# Editing a nanobody against a Thermococcus nautili protein

The target is a putative nucleotidyltransferase from Thermococcus nautili.

Target sequence: MSPPKSTTLESTGNKAQALDEFIRRVEARFGDSVEEIILFGSRARGNHDEESDIDLLIVGDVDFDGLMEVVTNILLEYGELISPIVLKPEEFRKRRDSFIRTVLSEGKVLYSSISTP

Starting nanobody sequence: EVQLVESGGGLVQPGGSLRLSCAASGRTFSIFVMGWYRQAPGKGRELVAGIVVATGLTGYADSVKGRFTISRDNAKNTLYLQMNSLRPEDTAVYYCAFIPKQQSKGFRSINKYWGQGTLVTVSS

Predicted structure:
């Protein structure tokens, strides 16, 4: 697995550090329960402004209350709000609604724990 | 709809103190985080202090630690920022923000509600 790629972040310092640390803490806390973390929305498209949230999809069997604890800590330590959405892996693989199609078309994978078939 | 109104800004000398208040009006909602942000001229908005409603956990920007204290009223939906030992670098428009509690997993993004801002000027 790789650290976040700089191609999707608009700022170089605090936002990049917040996102990298969020991913690290989510991996550490949830381990095998997290399969992928995918950036989507304006920051994935590159048309965000400075006040845009960081929109992430967490694919995994992840306790949402525990995830929001990580979100809170990153917000308080870095001043950056990360807006996670959680889907179970079977949901992500089977759904083909407009949200999933948007993520599949524009999303940028920041973390993956699963082996490529 | 929720409206947030900040008050308490003004002109103060370096080393002085101010107390900011943020009152919410409109529909009641469950709040996840209350925070103070500031925006200096020509700069982006930055988080100054935040408090998690359920736990009371607080956090501060490094530049204000030990000088600023965030607190809230037990009656809920009222937020304060006590600012001590003010410096010229603290000059900014201060905004409160309320982050509503996200009620379910899945498709909802977290939205912030912002106030109109209150100007703090620290100058001799």
């Amino acid at each position: 697995m790789s650290p976040p790629k700089s191609t999707t972040l608009e700022s170089t310092g605090n936002k990049a550090q917040a996102l990298d640390e969020f991913i690290r803490r989510v991996e550490a806390r949830f381990g095998d329960s997290v399969e992928e973390i995918i950036l989507f929305g304006s920051r994935a498209r590159g048309n965000h402004d400075e006040e845009s949230d960081i929109d992430l999809l967490i694919v995994g069997d992840v306790d949402f209350d525990g995830l929001m604890e990580v979100v809170t800590n990153i917000l308080l330590e870095y001043g950056e709000l990360i807006s996670p959405i959680v889907l179970k892996p079977e949901e992500f693989r089977k759904r083909r609604d407009s949200f999933i199609r948007t993520v599949l078309s524009e999303g940028k994978v920041l973390y993956s724990s699963i082996s490529t078939p | 709809e929720v409206q947030l109104v900040e008050s308490g800004g003004g002109l103060v000398q370096p080393g002085g103190s101010l107390r900011l208040s943020c009152a919410a009006s409109g529909r009641t909602f469950s709040i996840f985080v209350m925070g103070w942000y500031r925006q200096a001229p020509g700069k982006g908005r930055e988080l100054v202090a935040g408090i998690v409603v359920a736990t009371g956990l607080t956090g501060y920007a490094d530049s204000v630690k030990g000088r600023f204290t965030i607190s809230r009223d037990n009656a809920k939906n009222t937020l304060y920022l006590q600012m001590n030992s003010l410096r010229p670098e603290d000059t900014a428009v201060y905004y409160c923000a309320f982050i509503p509690k996200q009620q379910s997993k899945g498709f909802r993004s977290i939205n912030k509600y912002w106030g109109q801002g209150t100007l703090v000027t620290v100058s001799s």

All structures here are computed models, and the binding outcomes drawn from them are predictions, not measurements.

## 1. K112N

The K112N design is predicted to bind more weakly than the starting nanobody, which remains the incumbent. In the binder's CDR3, K112 rests against target L81, while the variant cannot be placed reliably. Asparagine may be too short to replace lysine's aliphatic stem.

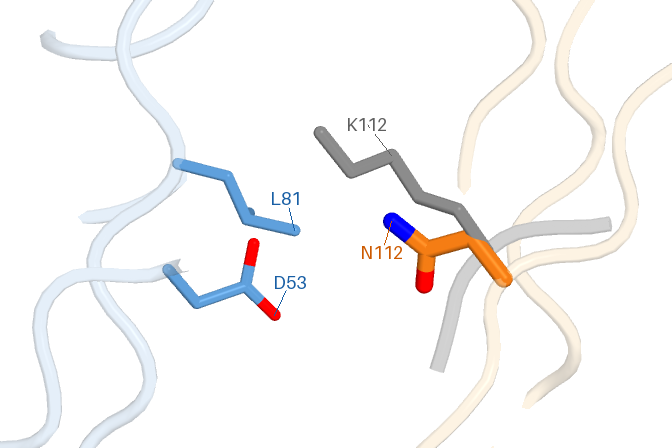
K112N laid onto the earlier pose, with the old side chain in gray, the new one in orange and target D53 and L81 in blue. These views use one predicted model apiece and draw its polar contacts as dashes; a bond that most other predictions lack is treated as absent in the text.

## 2. I99L

Against the incumbent, I99L is predicted to make a poorer binder. CDR3 residue I99 also meets target L81, and the leucine design has no dependable pose. Since the two side chains are equally large and both nonpolar, branching may be what matters.

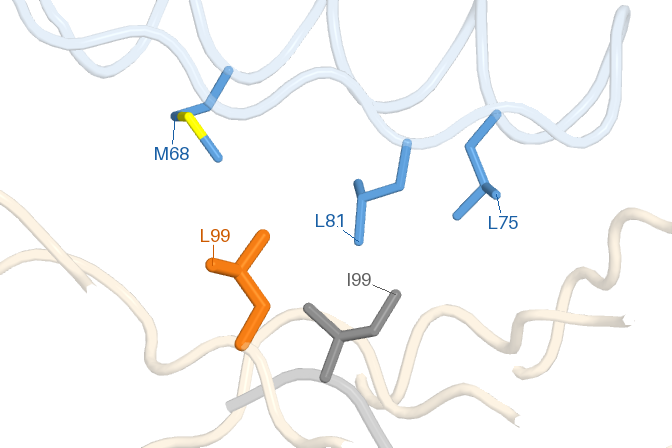
I99L with target M68, L75 and L81.

## 3. S109G

For predicted binding, S109G is beneficial, and this design becomes the incumbent. S109 in CDR3 has no lasting target contact, and glycine only grazes target I85. The pose shifts: binder R45 gains a backbone hydrogen bond to target E51, and binder V52 moves from target T72 to L76. Glycine's backbone freedom may let the nanobody settle differently.

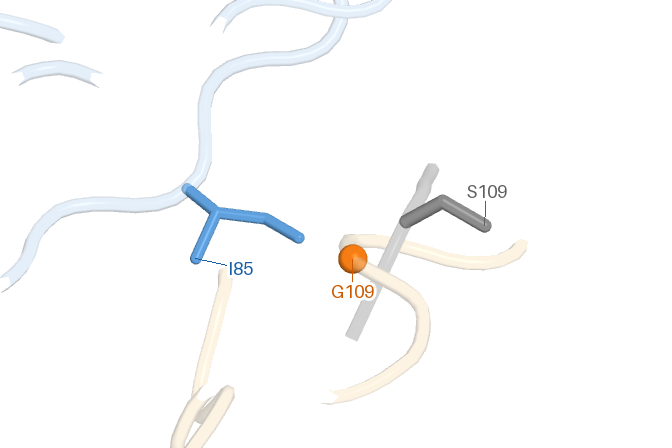
S109G with target I85.

## 4. F32R

With F32R, the design is expected to bind far more loosely than the incumbent. F32 in CDR1 lies against target F64 and M68, whereas the arginine design finds no clear placement. A charged group probably suits this nonpolar patch badly.

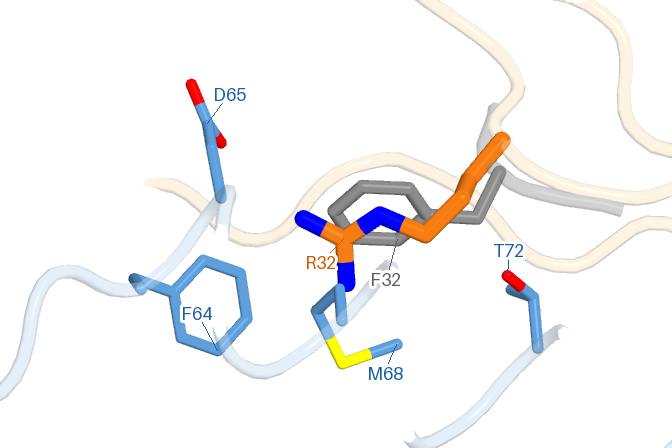
F32R laid onto the earlier pose, with target F64, D65, M68 and T72.

## 5. V33W/T58F

Computed affinity following V33W/T58F turns out lower. In the incumbent, V33 in CDR1 contacts target T72, and T58 in CDR2 skims target L76. The new pose is uncertain. Two added aromatic side chains may crowd the target helix, though neither edit can be blamed alone.

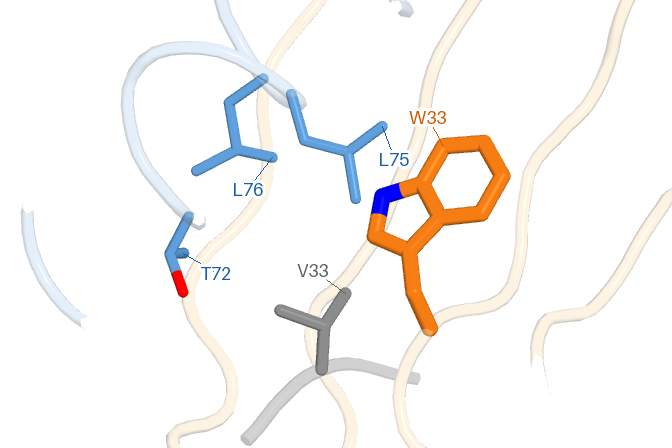
V33W with target T72, L75 and L76.

## 6. G59A/I99V

The prediction for G59A/I99V is impaired binding. Binder G59 lightly touches target L76 and binder I99 meets target L81, but the variant's contacts cannot be trusted. One edit adds a methyl group near the target and the other removes one from a contact, so either could be responsible.

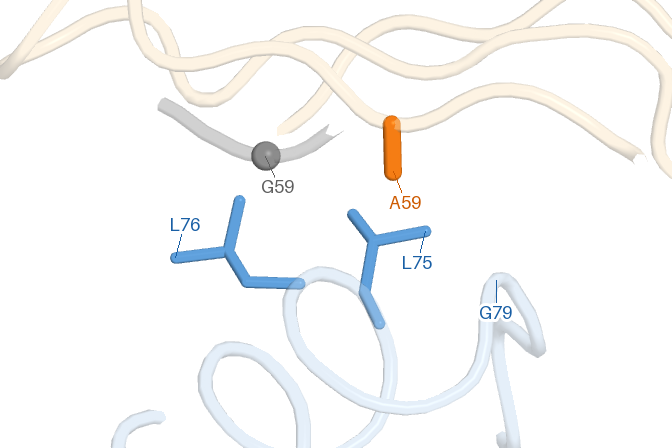
G59A with target L75, L76 and G79.

## 7. I110Y

Modelled binding of the I110Y design is far weaker than the incumbent's. I110 in CDR3 sits against target M68, and no convincing pose emerges with tyrosine. Its long, rigid ring and polar hydroxyl may not fit where a compact aliphatic group does.

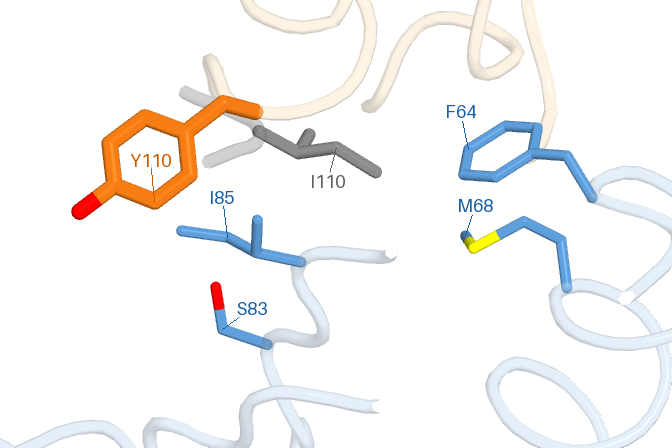
I110Y laid onto the earlier pose, with target F64, M68, S83 and I85.

## 8. I99L

Made this time alongside S109G, I99L is predicted to leave a poorer binder than the incumbent. The isoleucine contact with target L81 again gives way to an unreliable pose. The preference for isoleucine thus survives the change elsewhere in CDR3.

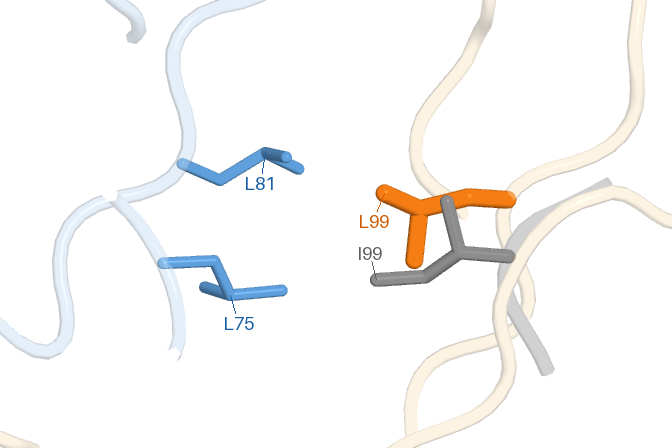
I99L with target L75 and L81.

## 9. F32E

For modelled binding, F32E is very harmful. It removes the ring that meets target F64 and M68, and the design has no settled placement. Both charges now fare badly at this position, which suggests a need for a nonpolar side chain.

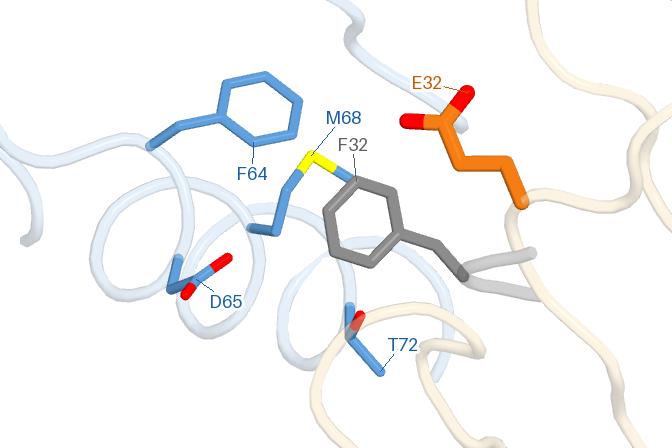
F32E with target F64, D65, M68 and T72.

## 10. F32L

F32L yields a design predicted to bind more tightly than the incumbent, and it is carried forward. Phenylalanine contacts target F64 and M68, while leucine, in a shifted pose, contacts M68 and T72. Leucine keeps the nonpolar character, and its smaller size may seat CDR1 better along the helix.

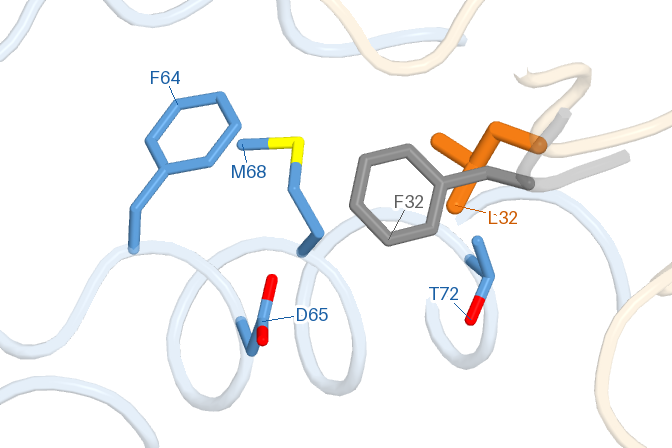
F32L with target F64, D65, M68 and T72.

## 11. V33Y

Predicted affinity following V33Y is far lower. Binder V33 now nestles against target T72 and L75, and the tyrosine design cannot be positioned with confidence. This single edit suggests that the site has little room for an aromatic ring.

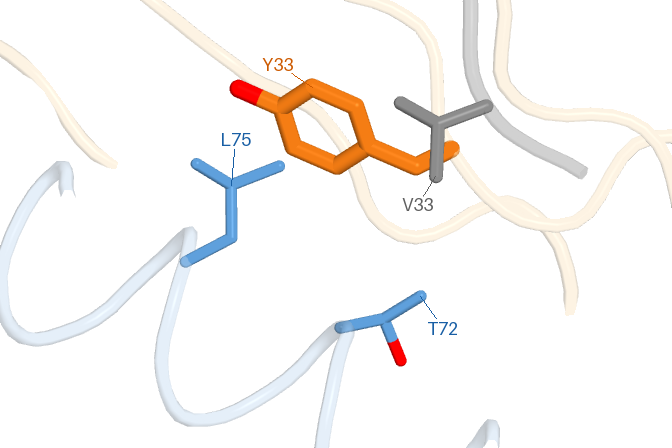
V33Y with target T72 and L75.

## 12. L32M/V33W

The computed result for L32M/V33W is severely impaired binding. Binder M32 keeps leucine's partners, target M68 and T72, and binder W33 keeps valine's, target T72 and L75. The contacts therefore do not explain the loss. Excess bulk at position 33 would fit designs 5 and 11, but methionine may contribute.

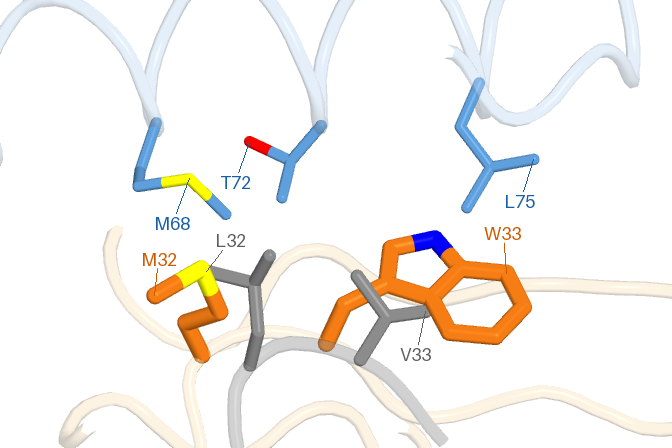
L32M/V33W with target M68, T72 and L75.

## 13. F107L/K112R

The F107L/K112R design has stronger predicted binding than the incumbent and replaces it. In CDR3, F107 touches target S98 and F99, and leucine retains only F99. Binder R112, like the lysine at this stage, forms a salt bridge with target D53 and leans on target L81. Arginine's broad charged group may pair better with aspartate, or leucine may fit more easily; the contacts do not settle which edit helps.

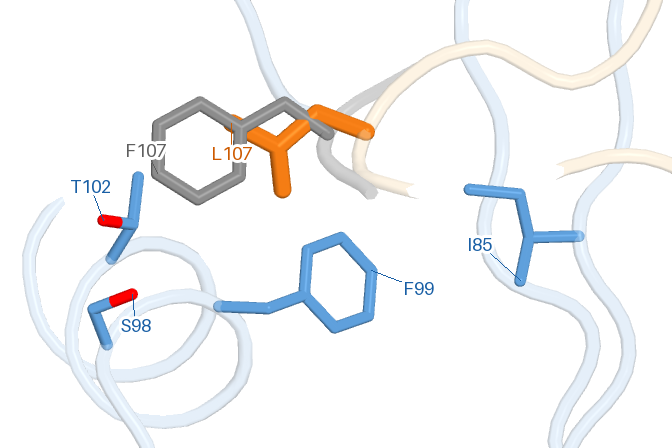
F107L with target I85, S98, F99 and T102.

## 14. L32F

Against the incumbent, the reversion L32F is expected to give a poorer binder. Binder L32 contacts target T72 here, while phenylalanine contacts target M68 in a shifted pose. A new hydrogen bond from binder Q39 to target E51 apparently does not compensate. Leucine stays, in agreement with design 10.

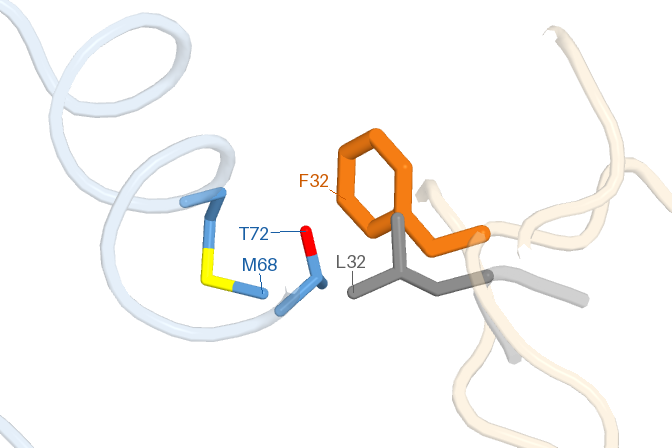
L32F with target M68 and T72.

## 15. L107T

For predicted binding, L107T is roughly neutral, and the incumbent keeps leucine. Binder L107 rests on target F99, whereas threonine only brushes target I85 as the pose moves. The position seems to tolerate a smaller, more polar side chain.

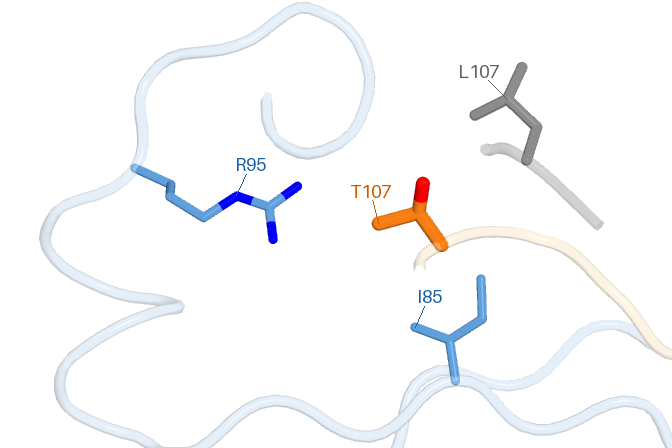
L107T with target I85 and R95, the old binder laid onto the new pose.

## 16. L57E

With L57E, the design is modelled as a far tighter binder and becomes the incumbent. Both side chains at this CDR2 position lie against target L76, glutamate presumably through its methylene groups. The contact changes occur elsewhere. Binder K101 gains a contact with target F64 and a salt bridge with target D65, binder L32 trades target T72 for M68, and binder I110 loses a backbone hydrogen bond to target S83. The new K101 interactions may account for the gain, though how glutamate brings them about is unclear.

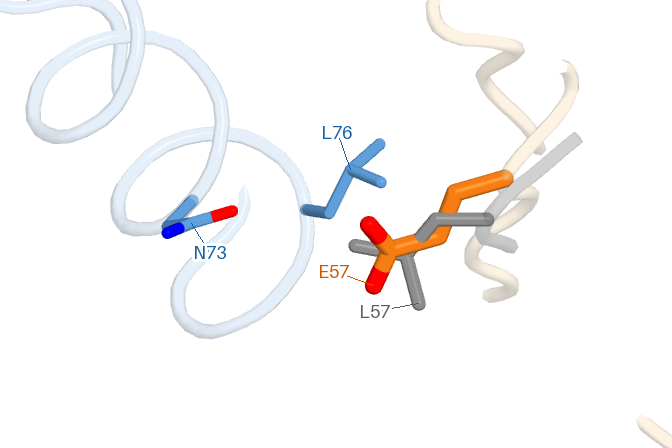
L57E with target N73 and L76.

## 17. L32F/I99V

Modelled affinity following L32F/I99V turns out far lower. Binder F32 adds target F64 to leucine's M68 contact, while the shorter V99 scarcely reaches target L81. The pose shifts, and binder K101 loses target F64, M68 and the D65 salt bridge. Binder Q103 picks up target F64, and binder I110 regains its bond to target S83. Phenylalanine may displace K101, but that effect cannot be separated from the thinner contact at position 99.

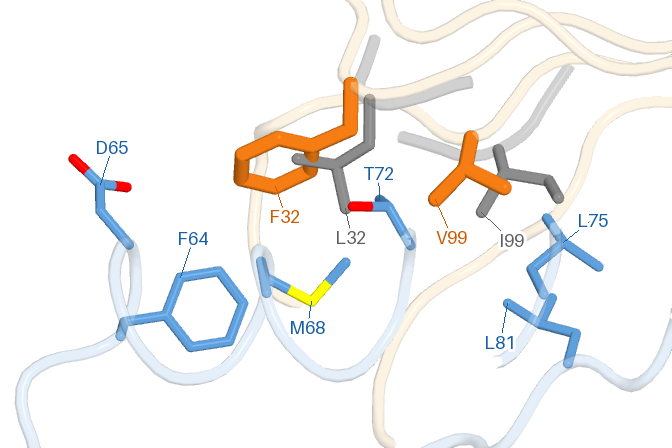
L32F/I99V with target F64, D65, M68, T72, L75 and L81.

## 18. F29D/L32F

The prediction for F29D/L32F is greatly impaired binding. Binder position 29 has no persistent target contact before or after, and position 32 keeps target M68. As the pose moves, binder I110 recovers its bond to target S83, but binder V33, V52 and K101 lose target L75, L76 and F64, respectively. L32F is unfavorable alone in design 14, and F29D may add to the cost by disturbing the shape of CDR1.

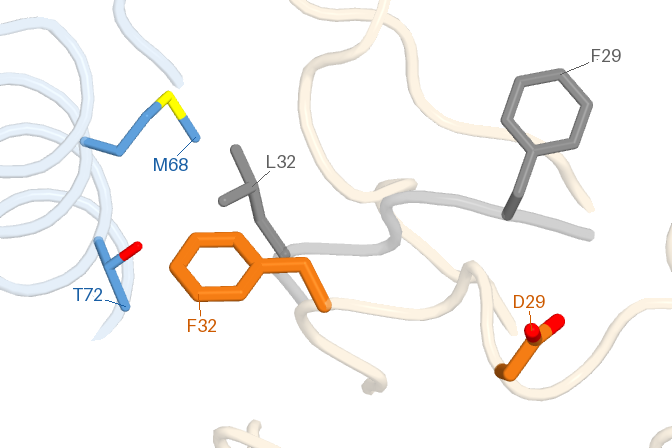
F29D/L32F with target M68 and T72.

## The final design

The best design overall is design 16, which carries F32L/L57E/F107L/S109G/K112R and is predicted to bind far better than the starting nanobody, with a confidently modelled interface.

Final sequence: EVQLVESGGGLVQPGGSLRLSCAASGRTFSILVMGWYRQAPGKGRELVAGIVVATGETGYADSVKGRFTISRDNAKNTLYLQMNSLRPEDTAVYYCAFIPKQQSKGLRGINRYWGQGTLVTVSS

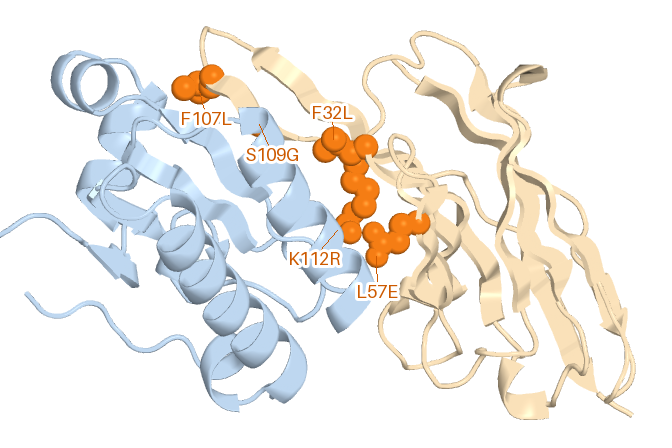
The whole final complex, with the target in pale blue, the binder in pale orange and side chains that differ from the start as orange spheres.

## What this target wants from a binder

The predictions favor compact aliphatic side chains against the target's largely nonpolar surface from F64 to L81. Binder L32 meets target M68, V33 meets target T72 and L75, I99 meets target L81, and I110 spans target M68, L81 and S83. Binder L47 and V52 extend this cover to target L75, G79 and L76.

Around that core, the favored design uses long charged side chains whose stems also make contact. Binder K101 pairs with target D65, R112 pairs with target D53, and E57 lies along target L76. Backbone hydrogen bonds link binder R45, K105 and R108 to target E51, R95 and V86, respectively, although no edit tests them. Glycine is preferred to serine at binder position 109. Binder L107 reaches target I85, L87, R95 and F99, yet threonine does about as well in the earlier design where it is tried.

The predictions disfavor either charge or a return to phenylalanine at binder position 32, aromatic bulk at 33 and 110, leucine at 99 and asparagine at 112. Valine at 99 and tryptophan at 33 are also suspect, though each appears only in paired edits.